The target is an ABM domain-containing protein from a Chloroflexota bacterium.

Target sequence: MAIARQTVVRHLPGAAKKVEDVLDRLEAHYATFPGYMFGFRYQPTDDAGEMGRIALWRSLADADHAAQQTHTIALRAELNSLIHEKHIERVLEIRGKPQKLLGL

Starting antibody Fv, numbered sequentially along each chain: VH: EVQLVQSGPEVKKPGASIKVSCRASGYTSTLAFDTWVRQAPGQGLEWMGWIAPEYGITNSAQKFQGRVTMTTDTSTSTAYMEVRSLRSDDTAVYYCARLEIDFGSGSWFYYWGQGTLVTVSS VL: DIVMTQSPLSLPVTLGQPASISCRSSRGLLHSYGSSYFNWFQQRPGQSPRRLIHNVSKRDSGVPDRFSGSGSRTDFTLKISRVEAEDVGVYYCMQDLQTPQTFGQGTKVEIK

Computed backbone of the complex, before any changes:
């Protein structure tokens, strides 16, 4: 069953670009693993202090396999050194039927 | 600089267990992975697993799951690796290796213990 | 498991001459953001291993510049431009993309 995985952070003052870099490295790292479908980094339009990422995986097991790797743990630890509190992780069950997907 | 000192060589019978220690000097507050690698006589290197002491998280090769336990004692800066139900083909030099990650420089540093010869014979 | 295949397994060399060791991985070890999961280790006779090269081509501190690494997605090469007596030993490639981390079989370098 496909799932979405979300990471939400609030960066320390002056750390925005470093957090962006860590999140982008984390996404590229995840993209090397079986079951990764796609993902992107985002910024809320009304909150300059928050950043996040969302990625789709073919299964929770595939996402969990990637999450347990050495480089994943290292990247998450680096991320936690740049933010106010620990990052928030959510696993989202995809409900309903997708109506359209971007053709990008 | 980090130095790793391992416990001395051991001779064991099949079915016994062995616990190898690895004490670090110069322990830091950065992320570290205490890794265990073994080498049978005349053979190559075989990764066994690691423990991340700060998080208490472990990861090990499937062939060792169920009979290898890796632990750490942060108060003494010592990592431990135990192999249970020893077989003759567990005869090897067992290395601890610490991978330290310095977030400031982004550098990954390996430090190796001197190795511990474990001989399993009937 | 990711299989790392080295060649040659035995490499007799003449002092002062170049040496080259190849390693092939069973899957890609690079990604688009510039990170890689490929490493070279050296084990001199009677010693613990040490890392020579990380990230395909980056020499570790204290490693002489006669050692160089190169490679692409699955095919990697370690070169020693001029072999010295201290270079005798066994060389291992290693991937740390996913667990179990795996080494190649080793290439024994010795002076002929």
């Amino acid at each position: 069953m496909a799932i979405a995985r979300q990471t939400v952070v609030r960066h320390l003052p002056g750390a925005a670009k470093k957090v962006e870099d860590v999140l982008d490295r984390l996404e590229a790292h995840y993209a090397t693993f079986p079951g990764y479908m796609f993902g992107f980094r985002y910024q809320p339009t009304d909150d300059a202090g928050e950043m996040g990422r969302i990625a789709l995986w073919r299964s929770l097991a595939d996402a969990d396999h990637a999450a347990q790797q050495t480089h994943t743990i290292a990247l998450r630890a680096e991320l936690n050194s740049l933010i106010h509190e620990k990052h928030i992780e959510r696993v989202l069950e995809i409900r309903g039927k997708p109506q359209k997907l971007l053709g990008l | 600089e980090v130095q790793l000192v391992q416990s001395g060589p051991e001779v064991k019978k099949p079915g016994a267990s062995i616990k190898v220690s690895c004490r670090a000097s110069g322990y830091t507050s950065t992320l570290a992975f205490d890794t265990w690698v073994r080498q049978a006589p005349g053979q190559g290197l075989e990764w066994m697993g690691w423990i991340a002491p700060e998080y208490g998280i472990t990861n090990s090769a499937q062939k060792f799951q169920g009979r290898v336990t890796m632990t750490t004692d942060t108060s003494t800066s010592t990592a431990y690796m135990e192999v249970r139900s020893l077989r003759s083909d567990d005869t090897a030099v067992y290395y601890c290796a610490r991978l330290e990650i310095d977030f400031g420089s982004g550098s990954w540093f390996y430090y190796w213990g001197q190795g511990t010869l474990v001989t399993v014979s009937s | 498991d990711i299989v790392m295949t080295q060649s040659p397994l035995s490499l007799p060399v003449t002092l002062g001459q170049p040496a080259s060791i190849s390693c092939r991985s069973s899957r890609g070890l690079l990604h688009s953001y510039g990170s890689s999961y490929f490493n070279w280790f050296q084990q001199r006779p009677g010693q613990s291993p040490r890392r020579l090269i990380h990230n395909v081509s980056k020499r570790d501190s204290g490693v002489p510049d006669r050692f160089s690494g190169s490679g692409s997605r699955t095919d990697f090469t370690l070169k020693i431009s001029r072999v010295e007596a201290e270079d005798v030993g066994v060389y291992y490639c290693m991937q740390d993309l996913q667990t179990p981390q795996t080494f190649g079989q080793g290439t024994k370098v010795e002076i002929k």

Every structure and outcome described here is computed, and none rests on a binding measurement.

## Variant 1

If light serine 32 to proline, tyrosine 37 to phenylalanine and threonine 99 to asparagine are tested together, the variant should come out behind the starting design. Light Phe37 still lies against target His29 and His71 but lacks the hydroxyl that hydrogen-bonds to His29. The light Asn99 side chain bonds to target Thr70 in place of Gln69, and light Tyr33 loses its bond to target Asp21. The lost bonds may outweigh the closer fit of light Pro32 to target Ala28.

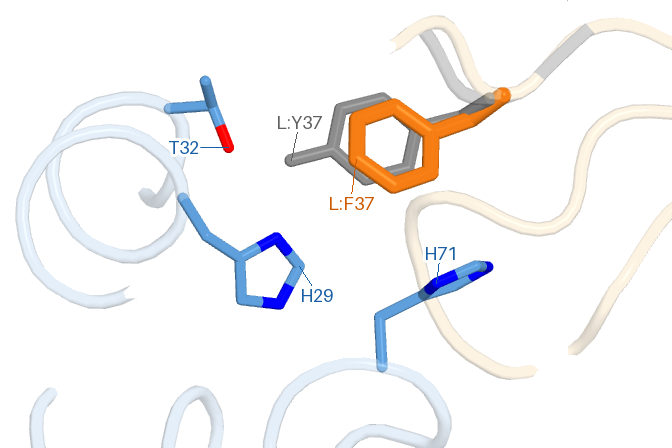
Light tyrosine 37 to phenylalanine, with the old side chain gray, the new one orange, and target His29, Thr32 and His71 blue. Dashes in these pictures mark polar contacts in a single prediction; the text goes by what most predictions agree on, which may be fewer bonds.

## Variant 2

Heavy leucine 31 to methionine, with light leucine 97 to threonine and glutamine 101 to asparagine, is predicted to be strongly unfavorable. Both light side chains seem to fall short: Thr97 only grazes target Phe33, and Asn101 no longer hydrogen-bonds to target Thr70. Heavy residue 31 shifts from target Ala74 to Ala77, while light His31 leaves target Ala28 and Thr32.

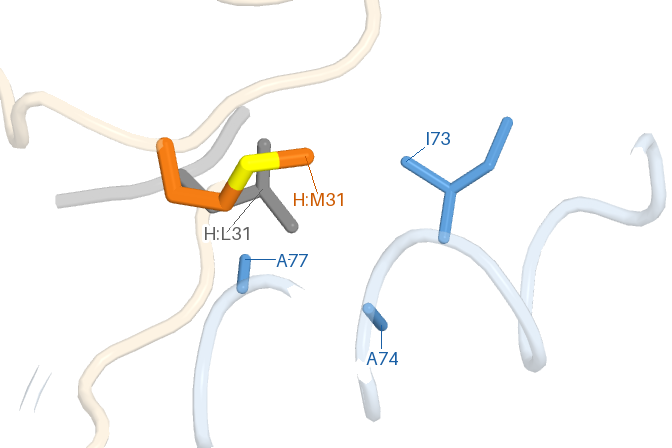
Heavy leucine 31 to methionine, beside target Ile73, Ala74 and Ala77.

## Variant 3

For the binder carrying heavy glycine 56 to aspartate, with light serine 36 to glycine and threonine 99 to leucine, predicted association is on par with the starting design. Light Leu99 gives up the side-chain hydrogen bond to target Gln69 but keeps the backbone one, and the other mutated sites contribute little contact. The bond from light Tyr33 to target Asp21 also disappears, suggesting that it is dispensable.

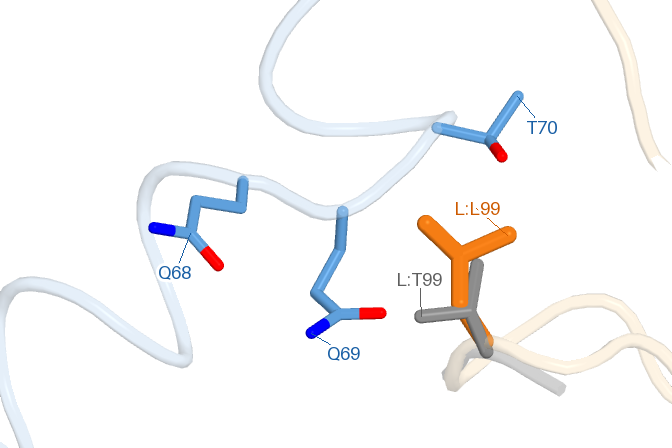
Light threonine 99 to leucine, beside target Gln68, Gln69 and Thr70.

## Variant 4

A test of heavy isoleucine 57 to lysine, with light histidine 31 to asparagine and threonine 99 to asparagine, should place this variant ahead of the starting design. Light Asn99 keeps the backbone bond to target Gln69 and turns its amide to target Thr70. Light Asn31 retains target Ala28 but releases Thr32, and heavy Lys57 only brushes target Ile73. The new bond may help, although Asn99 also occurs in the unfavorable variant 1. All three mutations are carried forward as the current lead.

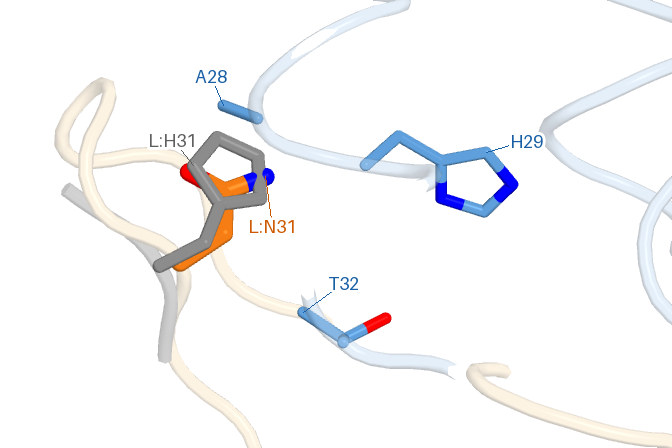
Light histidine 31 to asparagine, beside target Ala28, His29 and Thr32.

## Variant 5

Heavy tyrosine 55 to phenylalanine, with light tyrosine 33 to phenylalanine and tyrosine 37 to leucine, is computed to be highly unfavorable against the current lead. The complex cannot be modelled reliably, so its contacts are unknown. The mutations remove the light-chain hydroxyls that bond to target Asp21 and His29, along with the ring that rests against target His29 and His71.

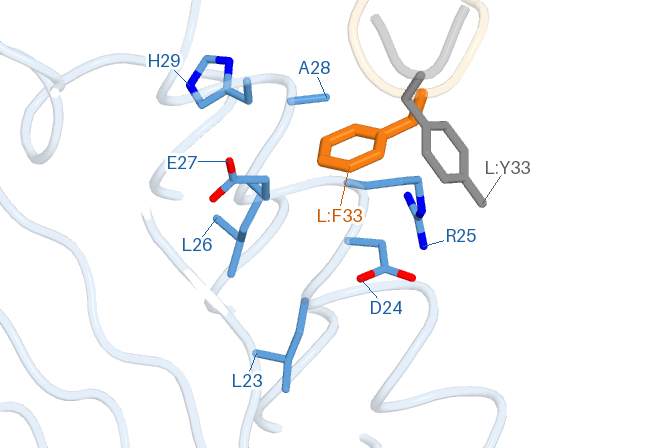
Light tyrosine 33 to phenylalanine, overlaid on the earlier design's pose near target Asp24, Arg25 and Ala28.

## Variant 6

With heavy alanine 52 to valine and aspartate 102 to tyrosine, plus light glutamine 101 to histidine, predicted association is favored over the current lead. Light His101 preserves the hydrogen bond to target Thr70 and adds ring packing there, while light Asn99 gains a bond to the target Gln68 backbone. This is a plausible source of the gain, though the heavy mutations, which make no lasting target contact, could act indirectly. All three enter the current lead.

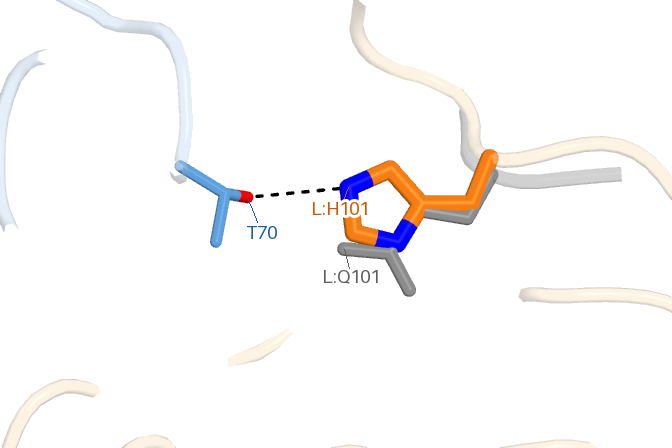
Light glutamine 101 to histidine, beside target Thr70.

## Variant 7

If heavy phenylalanine 33 to leucine is tested with light tyrosine 33 to glutamine and tyrosine 37 to phenylalanine, it should fall far behind the current lead. No dependable binding geometry emerges. Possible causes are the loss of the rings covering target Thr70 and Ile73 and target Asp24 and Arg25, and of the hydroxyl serving target His29.

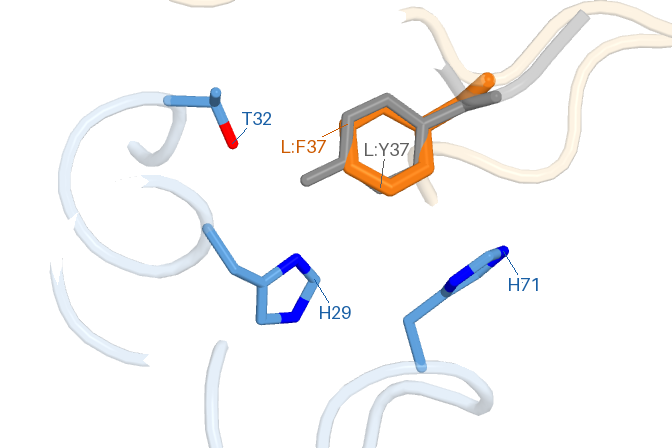
Light tyrosine 37 to phenylalanine, overlaid on the earlier design's pose near target His29, Thr32 and His71.

## Variant 8

The modelled effect of heavy phenylalanine 33 to threonine and tryptophan 108 to histidine, with light asparagine 99 to tyrosine, is strongly unfavorable. The binder's placement is uncertain. Smaller, more polar heavy residues probably cover target Thr70, His71, Ile73 and Ala74 poorly, and a bulky tyrosine is unlikely to reproduce the bonds of light Asn99 to target Gln68 and Thr70.

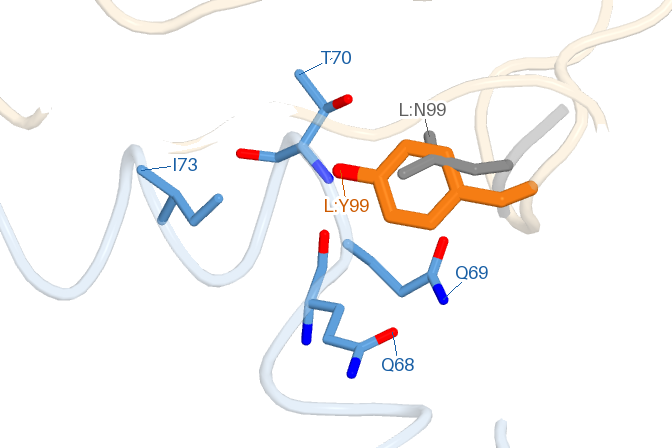
Light asparagine 99 to tyrosine, overlaid on the earlier design's pose near target Gln68, Gln69, Thr70 and Ile73.

## Variant 9

For the binder carrying heavy leucine 99 to alanine, with light tyrosine 37 to valine and leucine 97 to valine, predicted association is heavily disfavored relative to the current lead. Light Val37 loses target His29 and scarcely reaches His71, light Val97 only skims target Phe33, and heavy Ala99 loses a faint contact with target Thr70. Shortening all three side chains probably leaves the interface underfilled, despite some new contacts elsewhere.

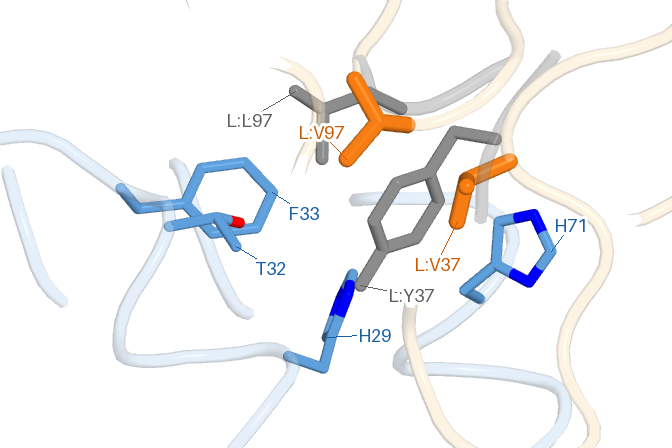
Light leucine 97 to valine and tyrosine 37 to valine, beside target His29, Thr32, Phe33 and His71.

## Variant 10

Tested together, heavy phenylalanine 33 to tyrosine, heavy phenylalanine 103 to tyrosine and light leucine 30 to arginine should trail the current lead by a wide margin. Both rings keep their packing, and heavy Tyr33 even adds hydrogen bonds to the target backbone at Thr70 and Ala74. Heavy Leu31 leaves target Ala74, and light Arg30 loses a marginal contact with target Thr32. These changes do not explain so large a drop.

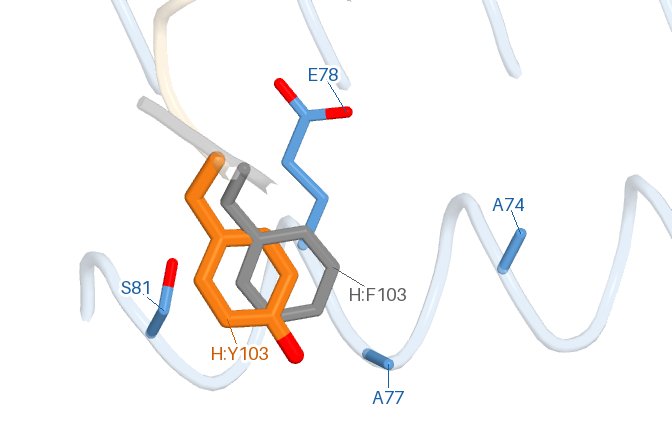
Heavy phenylalanine 103 to tyrosine, beside target Ala74, Ala77, Glu78 and Ser81.

## Variant 11

Light arginine 27 to tyrosine, tyrosine 33 to phenylalanine and histidine 101 to tyrosine have essentially no predicted net effect, and the current lead stands. Light Phe33 loses the bond to target Asp21 but stays against Asp24 and Arg25. Light Tyr27 still bonds to the target Thr32 backbone and also meets Pro34, while light Tyr101 bonds to target Gln69 and Thr70. Losses elsewhere, at target Gln68 and Ser81, may offset these gains.

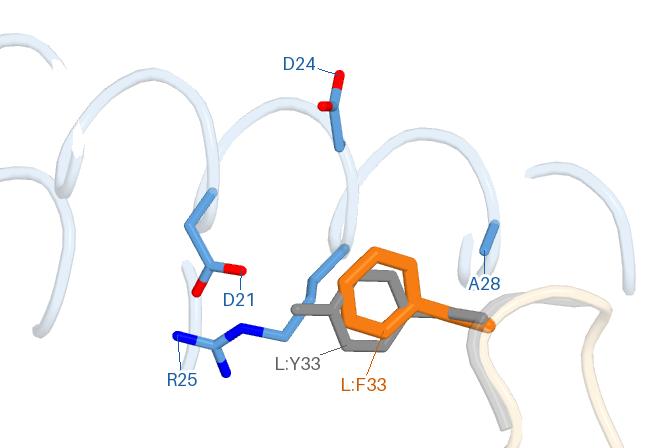
Light tyrosine 33 to phenylalanine, beside target Asp21, Asp24, Arg25 and Ala28.

## Variant 12

With heavy asparagine 59 to serine, plus light asparagine 31 to tyrosine and leucine 97 to valine, computed association is disfavored relative to the current lead. Light Tyr31 does not retain target Ala28, and light Val97 again seems too short to settle against target Phe33. Heavy Ser59 gives up only a glancing contact with target Gln68, so the light mutations are the likelier causes.

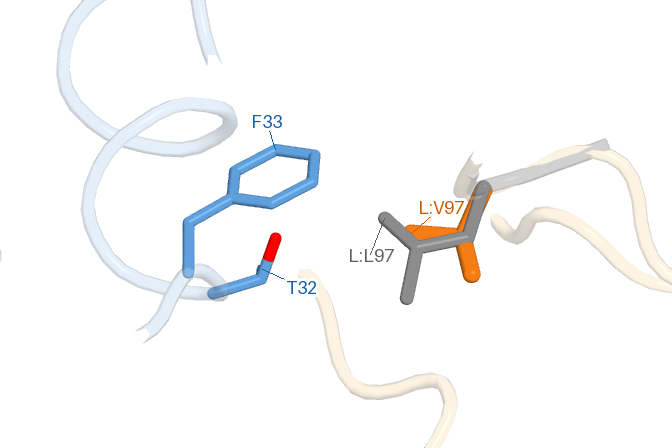
Light leucine 97 to valine, beside target Thr32 and Phe33.

## Variant 13

If heavy tyrosine 55 to serine is tested with light tyrosine 37 to arginine and glutamine 98 to proline, it should finish far behind the current lead. The modelled complex is too uncertain to interpret. Of the replaced residues, only light Tyr37 is firmly engaged, and a flexible cation may substitute poorly for its ring at target His29 and His71. Proline could also distort light CDR3.

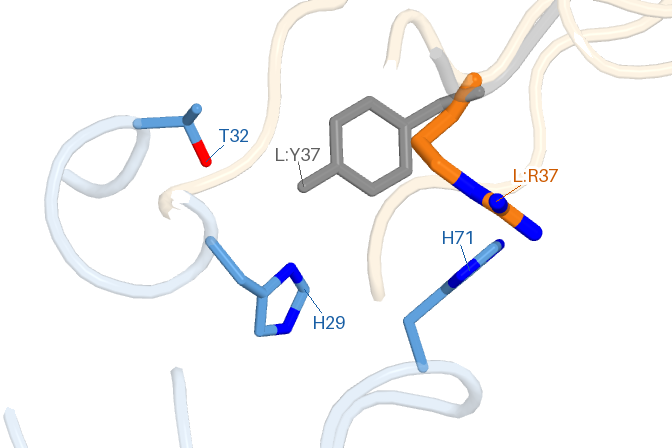
Light tyrosine 37 to arginine, overlaid on the earlier design's pose near target His29, Thr32 and His71.

## Variant 14

Light asparagine 31 to histidine, tyrosine 37 to phenylalanine and asparagine 99 to proline are predicted to be very unfavorable. No trustworthy arrangement is obtained, but the chemistry suggests lost hydrogen bonds. Light Phe37 has no hydroxyl for target His29, and light Pro99 offers neither a backbone NH nor a side-chain amide to target Gln68, Gln69 and Thr70.

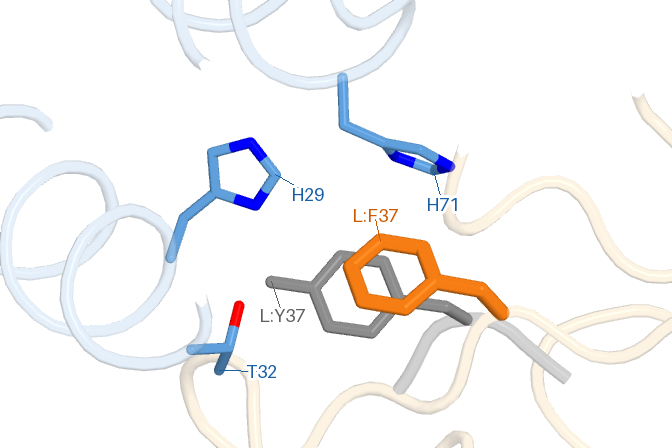
Light tyrosine 37 to phenylalanine, beside target His29, Thr32 and His71.

## Variant 15

For the binder carrying heavy phenylalanine 33 to glutamine and phenylalanine 103 to lysine, with light asparagine 31 to aspartate, association is expected to be weaker than for the current lead. Heavy Gln33 bonds to target Thr70 but loses Ile73, and light Asn99 loses its own bond to target Thr70. Heavy Lys103 keeps target Ser81 while releasing Ala77 and Glu78. Light Asp31 stays on target Ala28, so reduced aromatic packing is a plausible cause.

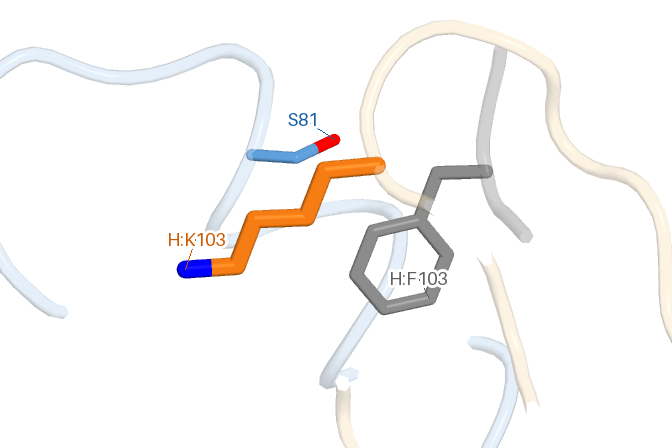
Heavy phenylalanine 103 to lysine near target Ser81, with the old binder overlaid on the new pose.

## Variant 16

A test of heavy tyrosine 55 to aspartate and glycine 56 to aspartate, with light asparagine 31 to aspartate, should come out level with the current lead, which is retained. Heavy Tyr55 has only faint contacts to lose, at target Ile73 and Ala77, and neither heavy aspartate engages the target. Light Asp31, similar in size to asparagine, still meets target Ala28. These sites appear to tolerate negative charge.

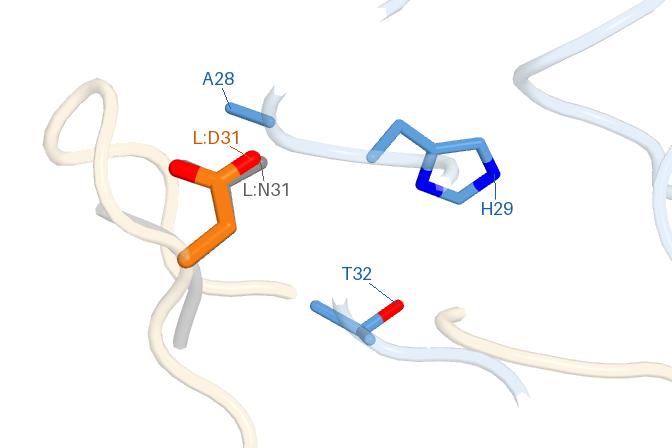
Light asparagine 31 to aspartate, beside target Ala28, His29 and Thr32.

## Variant 17

The computed effect of light serine 36 to arginine, aspartate 96 to isoleucine and glutamine 98 to lysine is strongly unfavorable. Light Ile96 remains against target His71 but bonds to it through the backbone, and light Arg36 loses a slight contact with the same histidine. Light Lys98 gains contacts at target Thr32 and Phe33. Removing a carboxylate partner for target His71 while adding two positive charges may account for the decline.

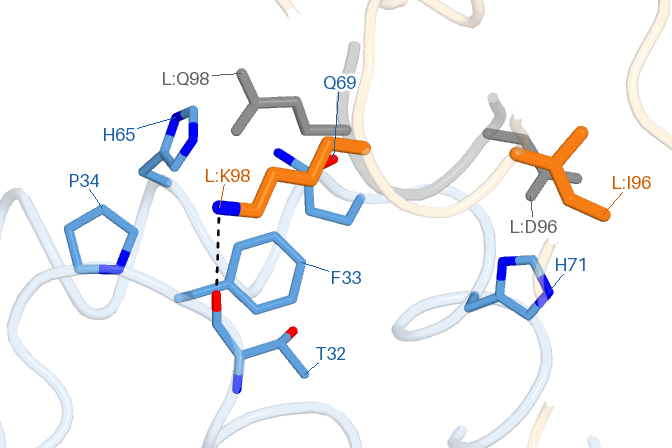
Light glutamine 98 to lysine and aspartate 96 to isoleucine, beside target Thr32, Phe33, Gln69 and His71.

## Final design and target preferences

The best design is variant 6, predicted to be far better than the start. It carries heavy alanine 52 to valine, isoleucine 57 to lysine and aspartate 102 to tyrosine, and light histidine 31 to asparagine, threonine 99 to asparagine and glutamine 101 to histidine.

Final sequence: VH: EVQLVQSGPEVKKPGASIKVSCRASGYTSTLAFDTWVRQAPGQGLEWMGWIVPEYGKTNSAQKFQGRVTMTTDTSTSTAYMEVRSLRSDDTAVYYCARLEIYFGSGSWFYYWGQGTLVTVSS VL: DIVMTQSPLSLPVTLGQPASISCRSSRGLLNSYGSSYFNWFQQRPGQSPRRLIHNVSKRDSGVPDRFSGSGSRTDFTLKISRVEAEDVGVYYCMQDLQNPHTFGQGTKVEIK

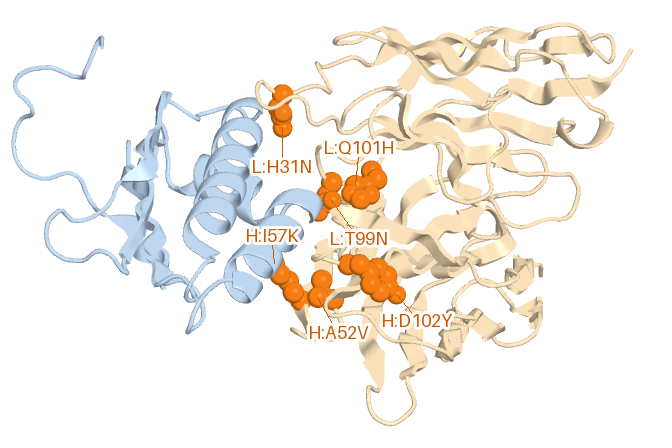
The final complex, with the target pale blue, the binder pale orange and the side chains that differ from the start as orange spheres.

Because no mutation is tried alone, preferences at single positions are inferences. The predictions favor hydrogen-bonding partners around target Gln68 to His71: asparagine at light 99, a polar ring such as histidine at light 101, and aspartate at light 96, alongside the unmutated heavy Trp50. They also favor tyrosine at light 37, which gives target His29 and His71 a ring and His29 a hydroxyl, and leucine at light 97, which reaches target Phe33. Along the target helix from Thr70 to Ser81, they favor the large hydrophobic rings of heavy Phe33, Phe103 and Trp108.

There appears to be more freedom at heavy 55 and 56 and in the hydroxyl of light Tyr33, and light 31 accepts a compact asparagine or aspartate. The predictions argue against shortening light 97 or 101, putting proline at light 98 or 99, and removing the light Asp96 carboxylate. Above all, they favor keeping light Tyr37 and heavy Phe33, since every variant that replaces either fares worse, even when the substitute differs by a single hydroxyl.